User: The target is maleate isomerase from Actinomycetes.

Target sequence: MPVFDGPLAQRGIGVIAPFDLALERELWRWVPMEVSLHLARTPYEPVPVSMEMAQLVSDSKHLAAATRDVLHVEPEVVAYLCTSGSFVNGIDYERSLCKAICDAGAPDAVTTSGALAEVLHRLDLHKISVLTPYDQDLTGKLHDFLTELDVKTVSSDHLGLGGGIWKVSYRTIAERILAADHSEAEAVFVSCTNLPTFDLIEPLEAALGKPVLTANQLTMWACLMRMGLPLVGPGKWLRDVS

Starting minibinder: SKERLRRIRRAVADLKELIARLKRELPDLKAEAKANGYTPEDLTAIRRQKVAIKISKEVLAQLQKIEKAAQ

Modelled complex:
């Protein structure tokens, strides 16, 4: 019975995102009522979405500083919420980002591409299709990252966007996911934490009969797992490994 | 190919079943909202169910175009 103790208990996720994050409302849909998101942004870097931007926004010194900012409110885990920033320099660099977060004092660390790696392993997935909003060069770095994980990209498509990713319609995204699917693909990965995907997962999993894995889904799943909490949003197969 | 067309037709059928389920659930959400006095949470749940139905119908329409092209 609540009295003067206040609202629900609040358990924290520290979220470090690039300056251009636009989908905070979608992130809140991925967490239960007792979880708070404590957002910090890396510095403003006004370049188009590209390999250059991915390297600038993934500077480990900036991640360490942002981690210290969110640590004041005692999160149980700190996530680097950026797909390209966590895959662009490969798996060893992804691990170094997690180390930088933990060295700054976080009790646990997640990156978006590290969460992808974890789910691909748990679901025993070795052949996937990908859709990215990026140009060809940055999309190629995702292929390299997946190859490091012993995962073959059997089909790949990219929207070629330098910005405005959060403005892409569900209609366009659904069309491109359906087109990117491949009979040999065991799953489809939809890259980018700024590409809106929440309401697409359930209908596309039903249509394709296979996992549809998305950047915000995977990142929040990985945080919830470290907190001992179940997946809140859609993901039939992802729920089975929760 | 014939195998590709079979997979597309299964996808269409599965999505029709999802849409049917979402539509069957909507009256239950509305009844719960009425019983609770239409809280903001209840209204959000109804809106989200309607969005889920709309998005699923759009995906179905896209699959049906693919099906026609494959015949």
């Amino acid at each position: 019975m609540p009295v003067f103790d206040g609202p629900l208990a609040q358990r924290g996720i520290g979220v470090i995102a690039p300056f251009d994050l636009a989908l905070e409302r979608e992130l809140w849909r991925w967490v239960p009522m007792e979880v708070s998101l404590h957002l910090a942004r890396t510095p403003y870097e006004p370049v188009p979405v590209s390999m250059e931007m991915a390297q600038l926004v993934s500077d480990s010194k900036h991640l360490a500083a942002a981690t210290r900012d969110v640590l004041h409110v005692e999160p149980e885990v700190v996530a680097y919420l950026c797909t390209s920033g966590s895959f662009v320099n490969g798996i060893d660099y992804e691990r170094s980002l997690c180390k930088a977060i933990c060295d700054a004092g976080a009790p646990d660390a997640v990156t978006t591409s590290g969460a992808l790696a974890e789910v691909l392993h748990r679901l025993d997935l070795h052949k996937i299709s990908v859709l990215t909003p990026y140009d060809q060069d940055l999309t190629g770095k995702l292929h390299d990252f997946l190859t490091e994980l012993d995962v073959k990209t059997v089909s790949s498509d990219h929207l070629g966007l330098g910005g405005g990713i959060w403005k892409v319609s569900y209609r366009t995204i659904a069309e491109r996911i359906l087109a990117a699917d491949h009979s040999e693909a065991e799953a489809v990965f939809v890259s980018c934490t700024n590409l809106p995907t929440f309401d697409l997962i359930e209908p596309l999993e039903a249509a394709l009969g296979k996992p549809v894995l998305t950047a915000n889904q995977l990142t929040m799943w990985a945080c919830l797992m470290r907190m001992g909490l179940p997946l809140v949003g859609p993901g039939k197969w992802l729920r089975d490994v929760s | 190919s014939k195998e590709r067309l079979r997979r597309i037709r299964r996808a269409v059928a599965d999505l029709k079943e999802l849409i049917a389920r979402l539509k069957r659930e909507l009256p239950d959400l509305k009844a719960e909202a009425k019983a609770n006095g239409y809280t903001p949470e209840d209204l959000t749940a109804i809106r989200r169910q309607k969005v889920a139905i709309k998005i699923s119908k759009e995906v179905l329409a896209q699959l049906q175009k693919i099906e026609k092209a494959a015949q």

Expert: All structures and binding outcomes here are computed predictions, not measurements.

User: In the first round, do V59->F and Q62->S in the binder favour binding or disfavour it?

Expert: They strongly disfavour it, according to the prediction. In binder helix 2, V59 rests against target L204, while Q62 hydrogen-bonds to the backbone of target R171 and E175. The variant cannot be placed reliably. Crowding by phenylalanine or the shorter reach of serine could be responsible. The starting design remains the baseline.

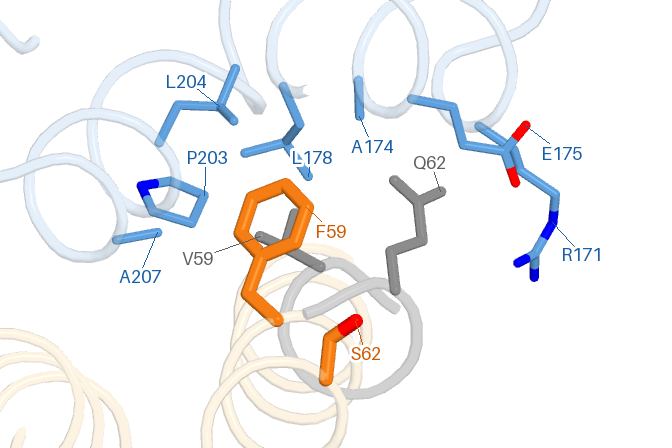
V59->F and Q62->S are shown near target R171, E175 and L204, with old side chains gray, new ones orange and target residues blue. The close-ups each come from a single predicted structure, whose polar contacts are dashed; the text follows the consensus of the predictions, so the two can differ.

User: Compare the L18->F, S56->D, I66->Q variant with the baseline: which is predicted to bind more tightly?

Expert: The baseline, by far. Binder position 18 keeps target E202 but trades P203 for A206. D56 presses on target P203, which serine only brushes, and position 66 stays peripheral. Binder R21 also loses its salt bridge to target E202. An added acid near E202 may be unwelcome, though its effect is not isolated.

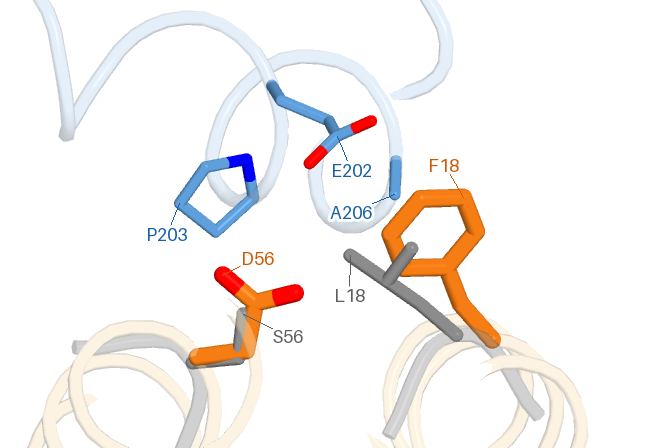
L18->F and S56->D appear with target E202, P203 and A206.

User: Do L15->M, L18->F and L63->P weaken binding?

Expert: Yes, predicted binding falls sharply. The three leucines cover target E202, P203, L178 and A207, and without them no dependable complex emerges. Proline may distort helix 2, since it cannot donate a backbone hydrogen bond, but the other substitutions could contribute.

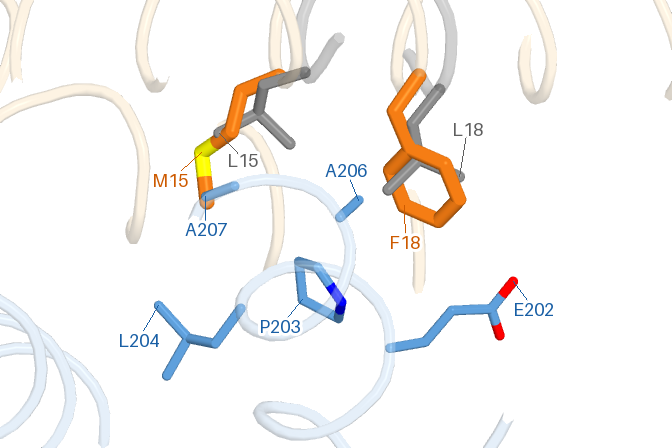
L15->M and L18->F are drawn beside target E202, P203 and A207.

User: Does L15->R alone favour binding or disfavour it?

Expert: It is predicted to disfavour it heavily. L15, in binder helix 1, lies against the ring of target P203, whereas the arginine variant has no convincing bound arrangement. This nonpolar spot probably cannot compensate for stripping water from a charge.

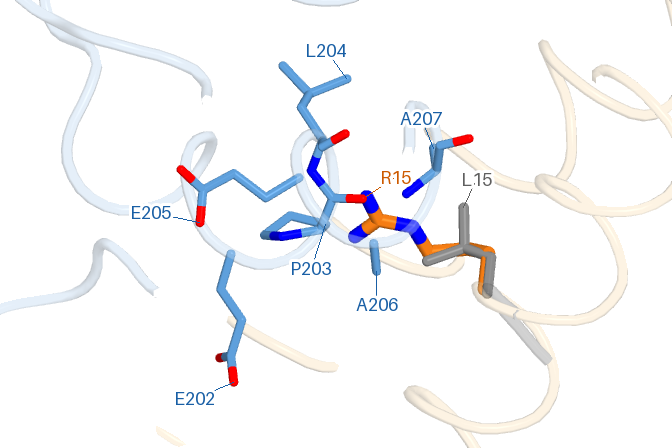
L15->R is overlaid on the baseline's pose near target E202, P203 and A207.

User: Which should bind more tightly, the A11->L, D14->N variant or the baseline?

Expert: The variant, by a wide computed margin, so it becomes the baseline. L11 extends alanine's contact with target A207 to L208. Where D14 only grazes target A206, N14 meets A207 and hydrogen-bonds to its backbone. An amide can donate a hydrogen bond to a carbonyl, as aspartate cannot, which may help, though this round does not separate the substitutions. Binder R7 also gains a salt bridge to target D181.

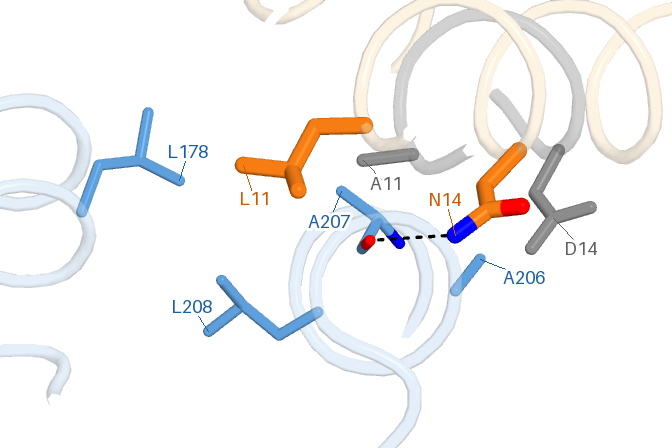
A11->L and D14->N are shown with target A206, A207 and L208.

User: Do R7->H, R48->E and L63->V weaken binding?

Expert: No, they strengthen it in the prediction, and all three carry forward. Binder R48 hydrogen-bonds to the backbone of target R29 and V232; E48 instead forms a salt bridge with R29. Position 7 gives up its bridge to target D181, and V63 keeps leucine's contact with target L178. Offering R29 an opposite charge is a plausible reason, but the gain belongs to the set.

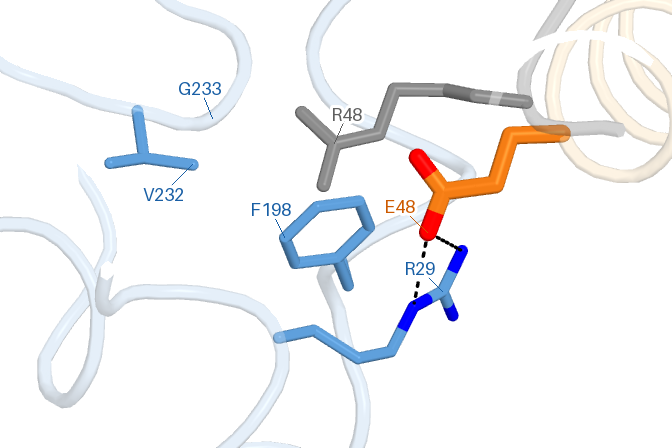
R48->E appears among target R29, F198 and V232.

User: Do N14->L, R21->T and Q62->T favour binding or disfavour it?

Expert: They greatly disfavour modelled binding. L14 still touches target A207 but loses the backbone hydrogen bonds to A206 and A207. T21 drops the salt bridge to target E202, and T62 touches target E175 without glutamine's hydrogen bonds to it and R171. Together, these polar links seem to matter.

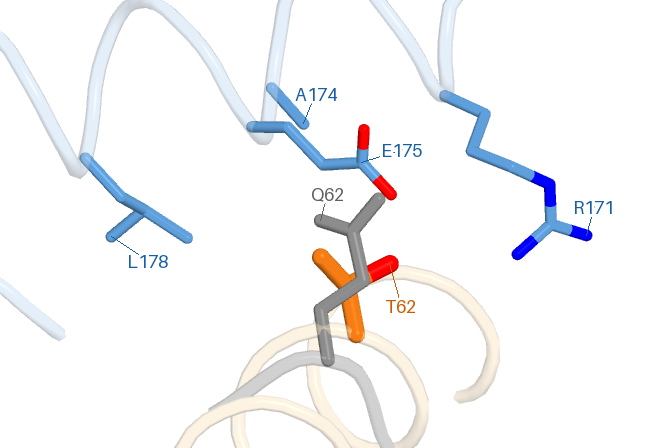
Q62->T is drawn with target R171, A174, E175 and L178.

User: Between the L11->I, L18->F, V59->A variant and the baseline, which is expected to bind more tightly?

Expert: Neither; they look equivalent, and the baseline stays. I11 and F18 keep the leucines' target partners, while A59 withdraws from target P203. Binder R21 loses its salt bridge, but binder I55 picks up target L200 and P203, and binder H7 hydrogen-bonds to target D181. The gains and losses may cancel.

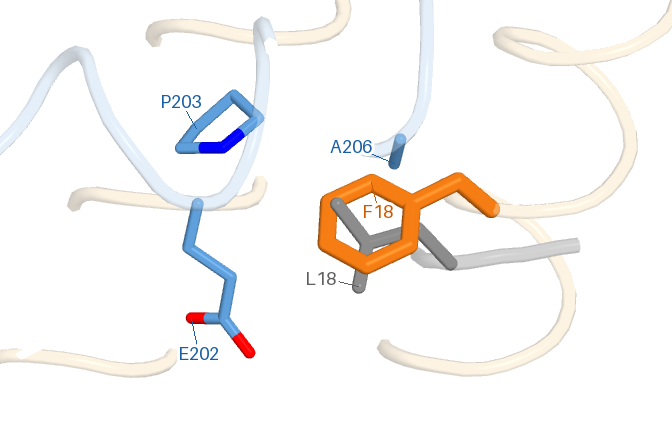
L18->F is shown against target E202, P203 and A206.

User: Do A52->K and V63->L weaken binding?

Expert: Yes, the predicted loss is large. Alanine 52 scarcely reaches target E202, whereas lysine forms a salt bridge with it. Either residue at binder position 63 contacts target L178. Binder E41 loses its packing against target M33, but the contacts do not readily explain such a drop.

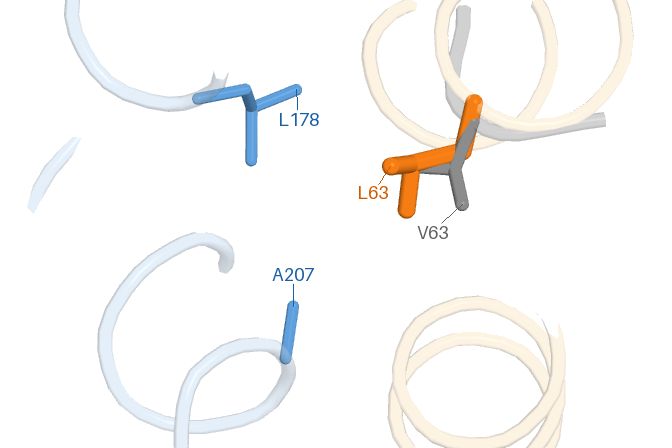
V63->L appears beside target L178 and A207.

User: Does K65->R favour binding or disfavour it?

Expert: Neither, the prediction suggests, so lysine stays. K65 has no lasting target contact. Arginine brings its positive charge near target R171, apparently at little cost.

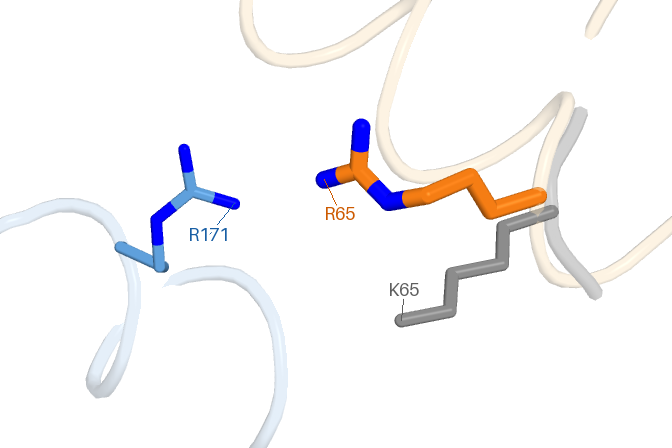
K65->R is drawn with target R171.

User: Compare the L18->Y, R21->G, S56->E variant with the baseline: which has the tighter predicted binding?

Expert: The baseline, by a long way. Its L18 covers target E202, P203 and A206, its R21 pairs with E202, and its S56 skims P203. The variant finds no trustworthy placement. Glycine removes the salt bridge and may loosen helix 1, while glutamate might be repelled by E202; their shares are unknown.

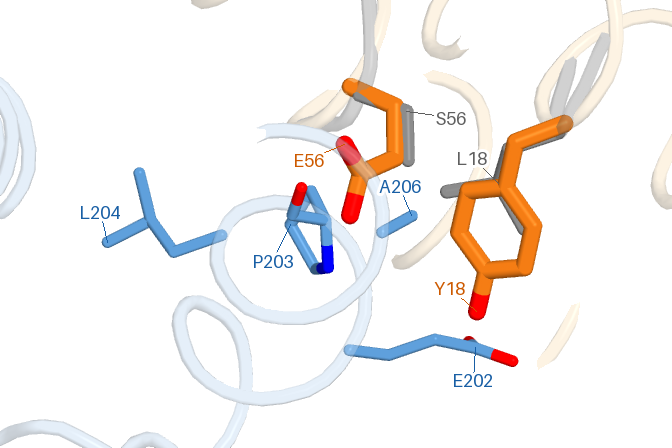
L18->Y and S56->E are overlaid on the baseline's pose near target E202, P203 and A206.

User: Does L11->G weaken binding?

Expert: No, predicted binding strengthens, and G11 joins the baseline. Leucine sits on target A207 and L208, while glycine only brushes A206 and A207. Binder N14 shifts from target A207 toward A206, binder L15 gains A206, and binder V59 gains target L204. Removing bulk may let these neighbours settle better. This also suggests that the earlier gain owes more to D14->N than to A11->L.

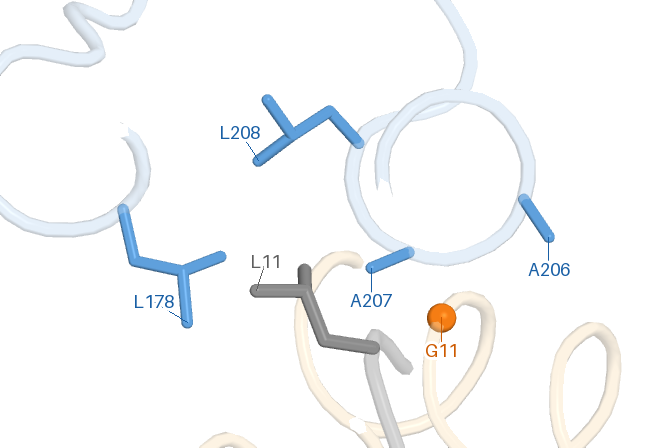
L11->G is shown near target A206, A207 and L208.

User: Do E58->Y, V59->I and Q62->W favour binding or disfavour it?

Expert: Neither, it seems from the prediction, and they are not kept. Y58 replaces the salt bridge to target R171 with packing there and a hydrogen bond to E175. I59 adds target A174, and W62 lies on target E175 and L178 without glutamine's backbone hydrogen bonds. Broader packing may offset the lost polar links.

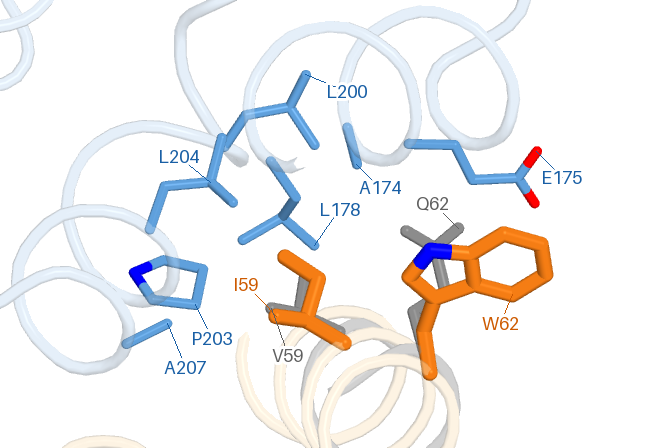
V59->I and Q62->W appear with target A174, E175, L178, P203 and L204.

User: Which should bind more tightly, the E48->Y, I55->V, S56->A variant or the baseline?

Expert: The baseline does, as modelled. Y48 still lies against target R29 but cannot form the salt bridge. V55 retains target Y170 and D199 and adds L200, while position 56 remains a glancing contact with target P203. The lost charge pair is the likeliest cause, though it is not tested alone.

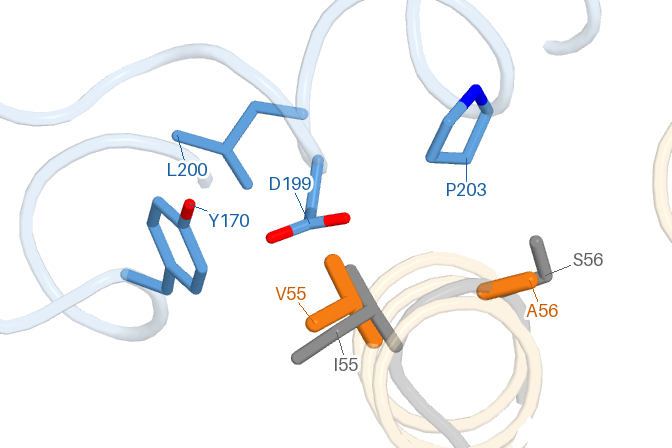
I55->V and S56->A are drawn with target Y170, D199, L200 and P203.

User: Does E41->D weaken binding?

Expert: No, predicted binding looks unaffected, and the baseline stands. Glutamate only grazes target V3 and M33, and the shorter aspartate grazes just M33, so there is probably little to lose.

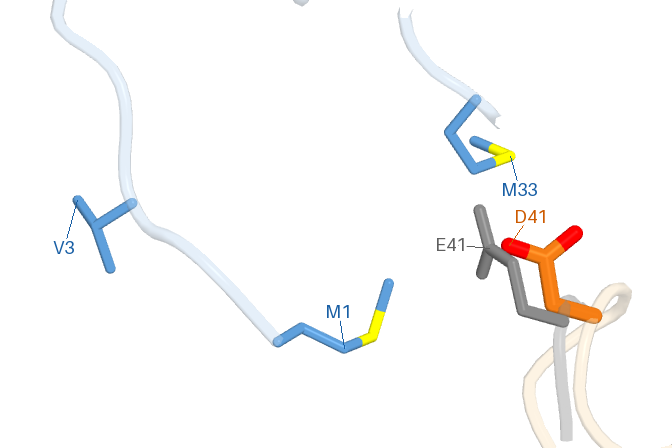
E41->D is shown near target M1, V3 and M33.

User: Which design is best overall?

Expert: The one carrying R7->H, A11->G, D14->N, R48->E and L63->V. It has a confidently modelled interface and is predicted to bind far better than the start.

Its sequence: SKERLRHIRRGVANLKELIARLKRELPDLKAEAKANGYTPEDLTAIREQKVAIKISKEVLAQVQKIEKAAQ

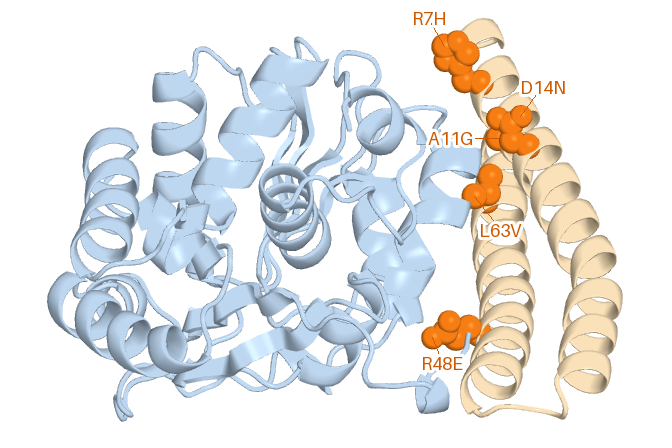
The whole final complex shows the target in pale blue and the binder in pale orange, with side chains that differ from the start as orange spheres.

User: What does this target want from a binder?

Expert: The predictions favour a nonpolar centre: binder L15, L18 and V59 around target P203, V51 and I55 against target D199, and V63 and I66 on target L178. Around it they favour complementary charges, with binder R21, E48 and E58 facing target E202, R29 and R171 respectively. Amides suit binder positions 14 and 62, where they reach the target backbone, although tryptophan at 62 is tolerated in one combination. At binder position 11, glycine does better than leucine.

The clearest thing to avoid is arginine at binder position 15. With less certainty, because these substitutions come in groups, the predictions also argue against proline in helix 2, an acid at 56, lysine at 52, small polar residues at 62, and giving up the charge at 21 or 48.